Student: The target is a YceI family protein from Candidatus Binatus sp., possibly just one domain of it: MARYRVVPDRSKIWADARSSLHPISLETTGLEGFLEMTIVDGHLDTNAPVSGNVELDASLLKTGNGLYDRELERKLEMRKYPRVRGRVISVKALDSGATYRVQGELSLRGQTSAVQGDVRMRIVDATTVEFQGEQTIDIRNFGLEPPKFLMLKVYPDVKVRGLVIAQLEN

The starting design is a 78-residue minibinder: DEFDDFEEYSPEEQVEFAVELLKIILRVLREKIENGASDEEILEILKIFMATLKKLRSLVSDEEFKKLIEEVIEDVLQ

Predicted starting complex, target first:
Amino acid sequence: MARYRVVPDRSKIWADARSSLHPISLETTGLEGFLEMTIVDGHLDTNAPVSGNVELDASLLKTGNGLYDRELERKLEMRKYPRVRGRVISVKALDSGATYRVQGELSLRGQTSAVQGDVRMRIVDATTVEFQGEQTIDIRNFGLEPPKFLMLKVYPDVKVRGLVIAQLEN
Amino acid sequence: DEFDDFEEYSPEEQVEFAVELLKIILRVLREKIENGASDEEILEILKIFMATLKKLRSLVSDEEFKKLIEEVIEDVLQ
């Protein structure tokens, strides 16, 4: 089992929400953390221990629209809860390819909810791996009601996509 | 009676948000018209526009309302 450091400036998170007016989307870099895992012949060894702890500064979650960004800050209570956190609980190989099912926990606004997603792993080089995956979360699982601005309604389901670059730490 | 996140902001913030939202709505409406959106979809966008416009009207003087709407239109037409 080796420790891989998440490379913040090469790792990206996308979040896409829907509304009665238009899609509302953000993307950001800056994911931090560590993955502890064993890579054998280009594959994750799921029979060995796997752990992961990642986090993101909540203030990096910006759509680029001042209205939406201020509401996001208010809803997430970013001053009180400045970090979004993720934890890997278990990993299961889905096939002979590089696809894995991950069970984990997402902590948002101080509330933790179980999440599950499928990721594809790719070997970038001798010390670097890439994971790509997506999942849909329901913000109500974190104690949030979707925002409503007069007749503008935002739906509770948010599609989250991630590209995580991790480098072997010496 | 129904909770609305708009009311969580100060009056000055509500004016700023209403102006910004009007700009977004008009840009979305123009795009939808240009892309052949259905009458029903356009109507729903117009309902959001009218609610936002009515809210802005209630927050400011007649003189300020005119200035802010001119700003919105000028921004969208660029």

How does it sit?

Tutor: Structures and binding outcomes here are all computed, not measured. The binder's acidic N-terminal loop lies along target K148 to L150 and reaches R74 and K75 on a target helix. Binder helix 1 runs past target R70 and L67 toward target L21 and H22, while helix 2 meets target S20, L21 and L150 to L152. Both chains have an L21, so I will specify which.

Student: The first variant makes D5Q, E8R and E20T in the binder. D5 forms salt bridges with target R74 and K75, E8 pairs with R74, and E20 grazes N65 and L67. What happens?

Tutor: It ranks far lower than the start. Q5 keeps its backbone hydrogen bond to target K148 but loses the salt bridges, R8 puts positive charge beside R74, and T20 has no lasting contact. Poorer charge matching is a likely cause, though the mutations are not separated.

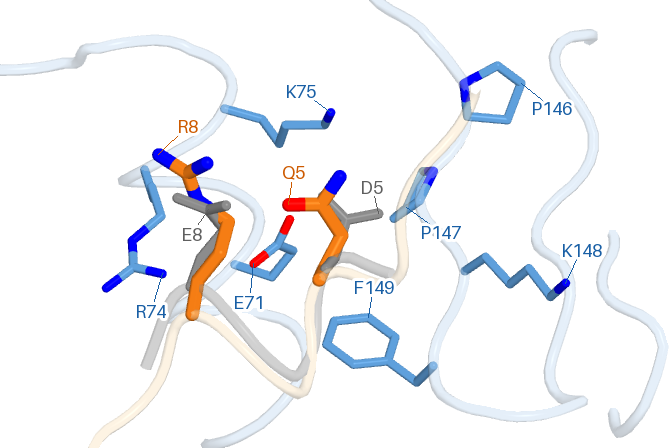
D5Q and E8R near target R74, K75 and K148, with old side chains gray, new ones orange and target residues blue. Each close-up shows one of several predicted models, with close polar atoms joined by dashes; a bond that most other predictions lack is treated as absent in the text.

Student: What about E20L alone, replacing that helix 1 glutamate at the edge of target N65 and L67?

Tutor: This ranks higher and becomes the running best. L20 packs against target G66 and L67, a nonpolar surface that probably suits leucine better than a carboxylate. The gain comes despite binder E8 and E16 losing their salt bridges.

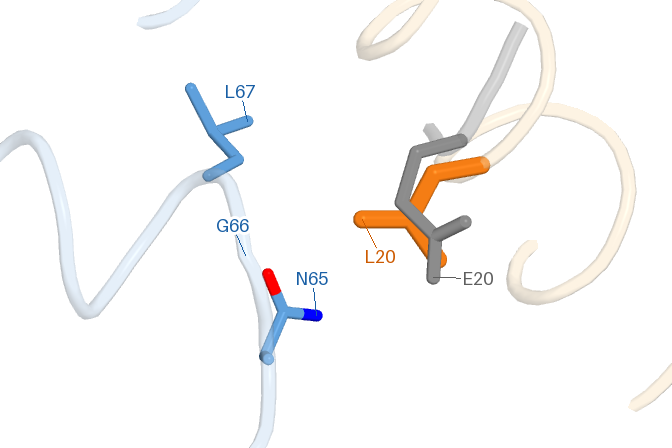
E20L beside target N65, G66 and L67.

Student: Keeping L20, take D4S. In the binder's loop, D4 pairs with target K148, rests on F149 and hydrogen-bonds to the L150 backbone.

Tutor: The variant ranks far lower. S4 only brushes K148, and binder Y9 loses its packing on target R70 and R74. The aspartate seems to hold the loop in place in a way the shorter, neutral serine cannot.

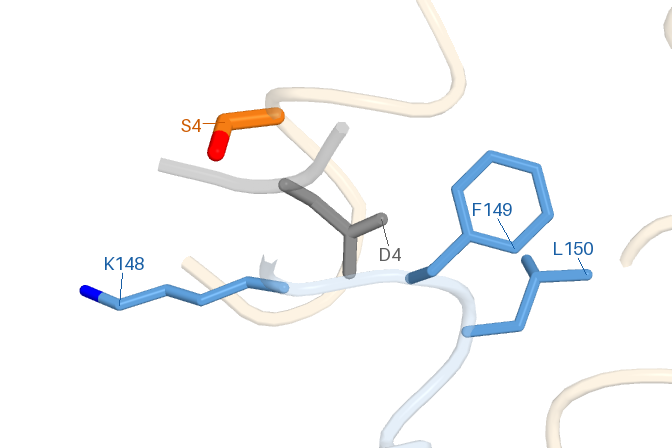
D4S with target K148, F149 and L150.

Student: Next are E13Q, L20V, L21F and I48V. E13 pairs with target R70, L20 covers G66 and L67, binder L21 touches L67, and I48 meets target S20, L21, M151 and L152.

Tutor: Together they rank far below the running best. Q13 loses the salt bridge, V20 hardly reaches the target, and V48 keeps only M151. F21 shifts to target L21 and L152. Thinner packing may explain the drop, but no single mutation can be blamed.

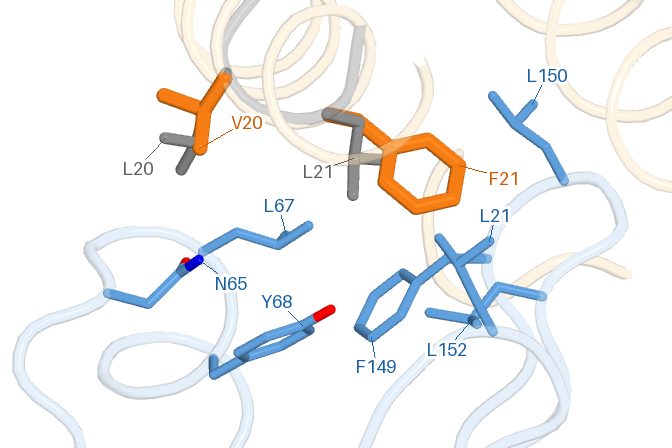
L21F and L20V among target L21, N65, L67 and L152.

Student: And K32R? That helix 1 lysine has no consistent contact with the target.

Tutor: It ranks about level, so it is not kept. R32 hydrogen-bonds to the backbone of target L21, but a bond at the rim may do little more than replace one to water.

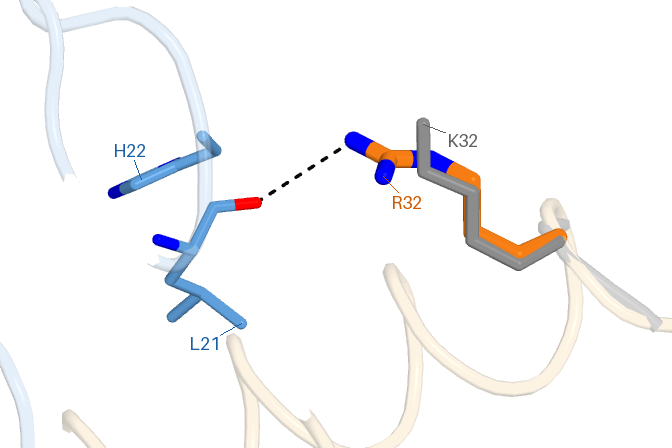
K32R near target L21 and H22.

Student: Suppose we combine F3V, D4S, E7D and I48L. F3 skims target K148, E7 has no steady partner, D4 holds K148 to L150, and I48 lies on target S20, L21, M151 and L152.

Tutor: That ranks far lower. S4 bonds to the L150 backbone but lacks the K148 salt bridge and F149 packing. L48 loses S20, while V3 and D7 make no lasting contact. D4S alone caused a large drop, so it could account for this one.

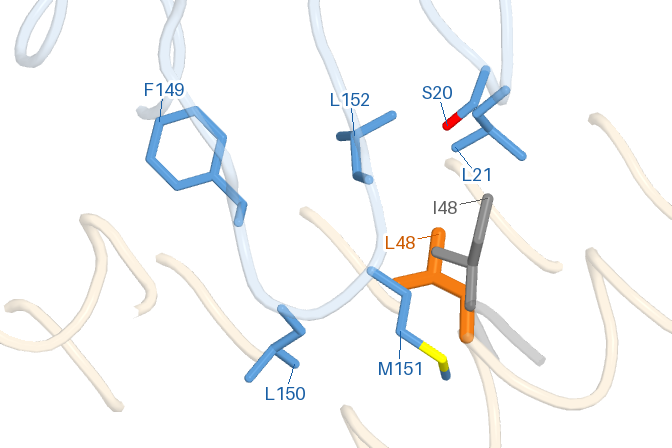
I48L against target S20, L21, M151 and L152.

Student: How do F6Q, E7R and F17Q fare? F6 packs on target F149 and L150, E7 is free, and F17 covers G66, L67 and R70.

Tutor: They fall far down the ranking. Q6 barely reaches the target, R7 finds no partner, and Q17 retains only L67. Binder D4 also loses its hold on K148 to L150. Polar amides are probably poor substitutes for rings on these greasy surfaces.

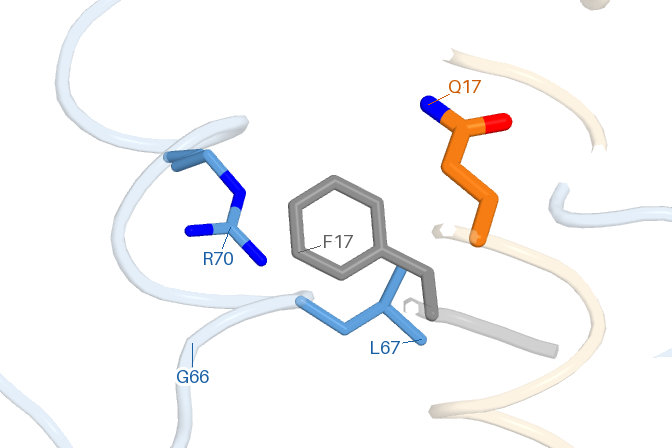
F17Q with target G66, L67 and R70.

Student: Now E13Q, F17I and L21Y, all in helix 1. E13 pairs with target R70, F17 spans G66, L67 and R70, and binder L21 rests on L67.

Tutor: The result ranks far lower. Q13 gives up its salt bridge and I17 trades G66 for F149. Y21 touches target L67, F149, L150 and L152 and bonds to the F149 backbone, yet binder D5 loses its packing on P147 and F149. The bulky tyrosine may crowd the binder's loop away.

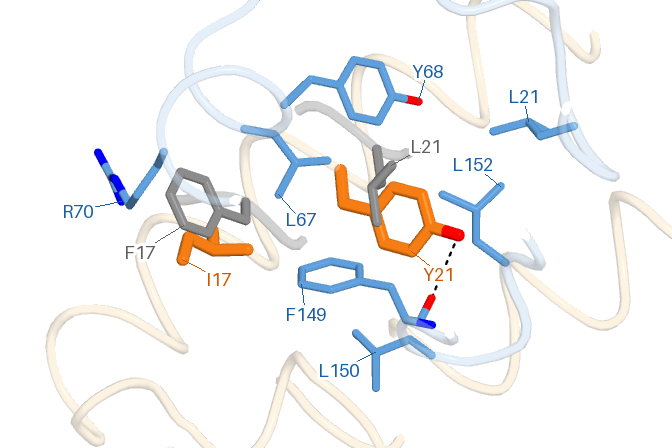
L21Y and F17I among target L67, R70, F149, L150 and L152.

Student: What does F17M do alone, replacing the ring over target G66, L67 and R70?

Tutor: The ranking is essentially unchanged, and F17 stays. M17 keeps L67 and R70 and reaches F149 instead of G66. A flexible nonpolar chain apparently serves as well as the ring.

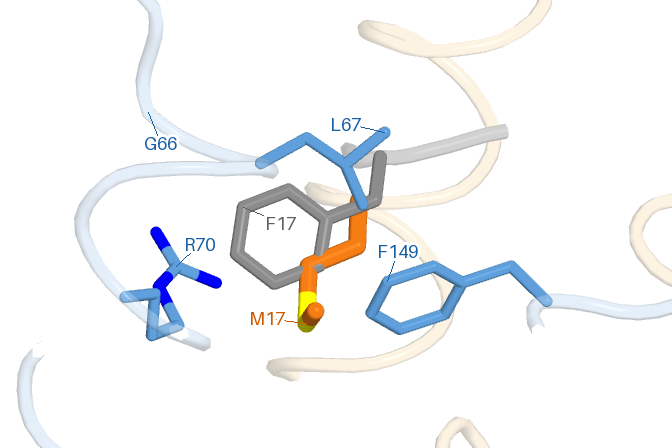
F17M beside target G66, L67, R70 and F149.

Student: Back in the loop, consider F3K, D4E, E7K and E8D. F3 grazes target K148, D4 grips K148 to L150, E7 has no partner, and E8 leans on R74.

Tutor: This variant ranks far lower. E4 keeps F149 and the L150 backbone bond but loses the K148 salt bridge, although D8 forms one with R74. K3 and K7 barely engage, if at all. Position 4 may need aspartate's exact length, or the added lysines may be unwelcome near a basic patch.

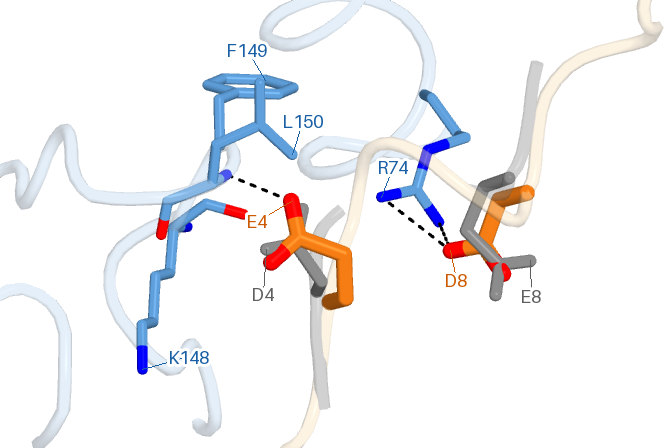
D4E and E8D with target R74, K148, F149 and L150.

Student: Then E8F, E44Y and I48A. E8 rests on target R74, E44 in helix 2 has no steady contact, and I48 touches target S20, L21, M151 and L152.

Tutor: This one ranks higher, giving a new running best. Y44 packs on target S20, L21 and M151 and hydrogen-bonds to S20 and the M151 backbone. A48 keeps only M151, and F8 lies against R74. Plausibly the alanine makes room for tyrosine to take over that patch, but the credit belongs to the set.

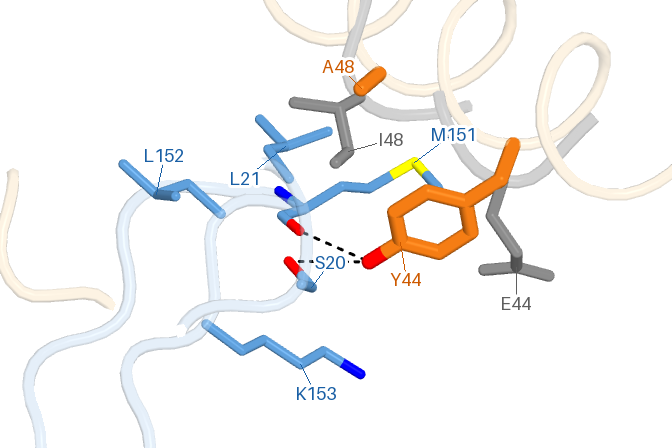
I48A and E44Y near target S20, L21, M151 and L152.

Student: With those carried forward, what about F8Y, at the ring touching target R74?

Tutor: It ranks about the same, so F8 remains. Y8 also packs on R74, and its hydroxyl seems to add nothing.

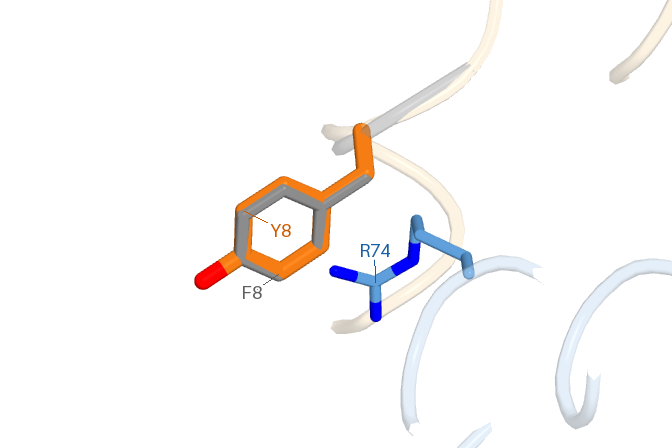
F8Y against target R74.

Student: And D4S on this running best? D4 pairs with target K148, packs on F149 and L150, and bonds to the L150 backbone.

Tutor: It ranks lower. S4 hydrogen-bonds to the K148 and L150 backbones but loses the salt bridge and packing. Hydrogen bonds alone appear insufficient here.

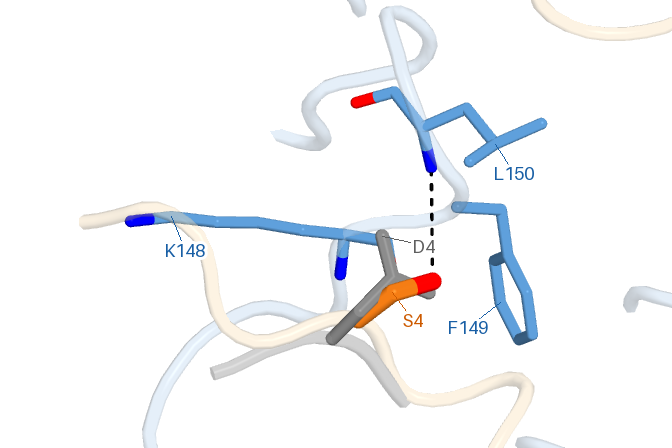
D4S beside target K148, F149 and L150.

Student: Next come F17M, A18L and L77F. F17 now touches target L67 and R70, while A18 and helix 3's L77 make no regular contact.

Tutor: The variant ties, more or less, with the running best and is not adopted. M17 adds target F149, L18 just brushes L150, and F77 stays off the interface. The extra bulk probably covers too little target to matter.

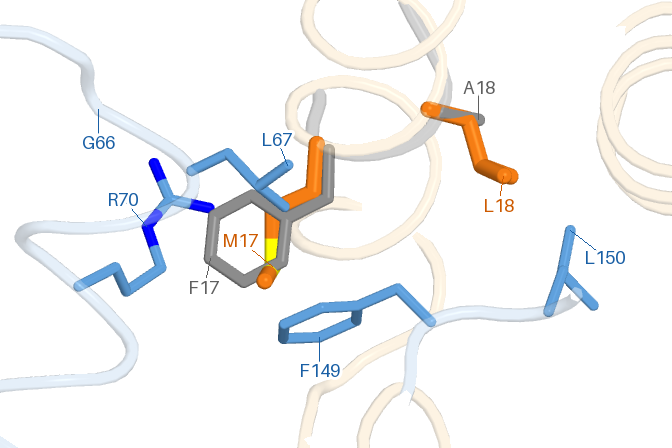
F17M and A18L near target L67, R70, F149 and L150.

Student: What if F17M comes with K32R, I45A and K54R? F17 lies on target L67 and R70, I45 grazes target L21, and neither lysine has a steady partner.

Tutor: That ranks higher and takes over as the running best. M17 adds F149, R32 bonds to the backbone of target L21, A45 still only grazes that leucine, and R54 stays unengaged. Binder V28 and A48 now pack on target L21, so helix 2 may settle closer. F17M and K32R were each neutral on an earlier design, however, and the contacts do not establish the cause.

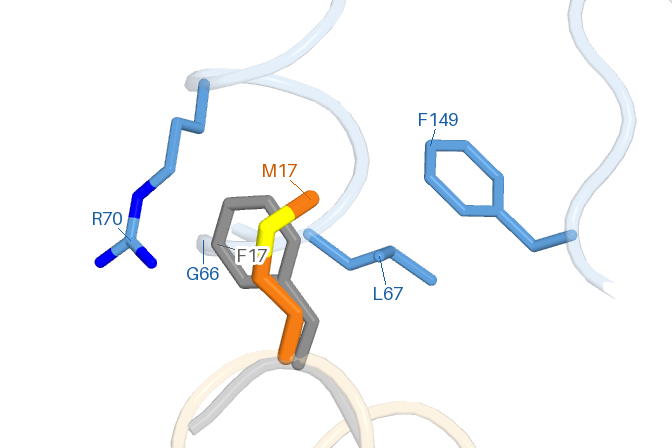
F17M with target G66, L67, R70 and F149.

Student: From there, take D4W, D5E, F6V and A48V. D4 and F6 pack on target F149 and L150, D4 bonds to the L150 backbone, D5 engages R74, K75 and P147 to F149, and A48 touches target L21 and M151.

Tutor: These rank far lower. W4 still packs but loses the L150 bond. E5 keeps the salt bridges but lets go of P147 to F149, and V6 loses contact. V48 loses target L21, and binder Y44 slips off M151. Both the loop and helix 2 seem to fit less well.

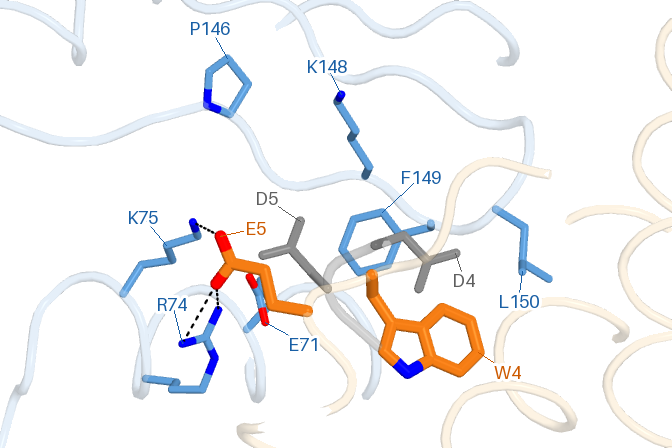
D5E and D4W among target R74, K75, K148, F149 and L150.

Student: Which design is best overall?

Tutor: The one carrying E8F, F17M, E20L, K32R, E44Y, I45A, I48A and K54R. It ranks far higher than the start, with a confidently predicted interface: DEFDDFEFYSPEEQVEMAVLLLKIILRVLRERIENGASDEEILYALKAFMATLRKLRSLVSDEEFKKLIEEVIEDVLQ

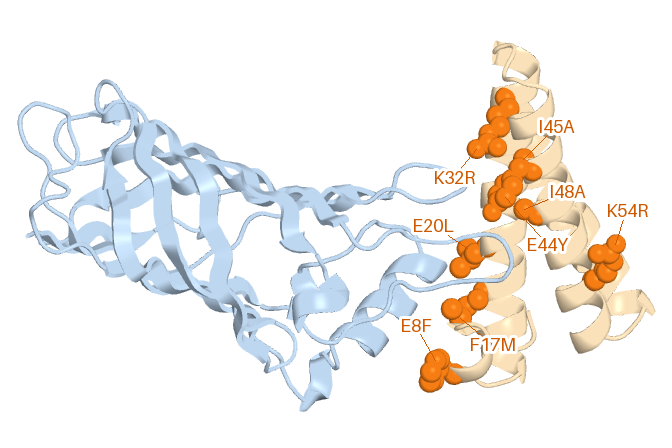
The final complex, with the target pale blue, the binder pale orange and side chains that differ from the start as orange spheres.

Student: So what does this target want from a binder?

Tutor: The predictions favor a loop fitted to target P147 through L150, with aspartates at binder positions 4 and 5, the latter reaching R74 and K75, and phenylalanine at 6. Evidence is firmest for D4, since the others changed only in groups. Rings at binder 8 and 9 cover target R74, with E16 pairing with R70.

Along helix 1, they favor nonpolar packing around target L67: phenylalanine or methionine at binder 17, and leucines at 20 and 21. On helix 2, they favor tyrosine at 44 with alanine at 48, against target S20, L21 and M151.

Avoid serine at binder 4, and be wary of any replacement there. Judging from combined mutations, also avoid added positive charge in the loop, glutamine at 6 or 17, and large rings at 21. New contacts are not expected to strengthen binding when they come at the cost of the loop's fit.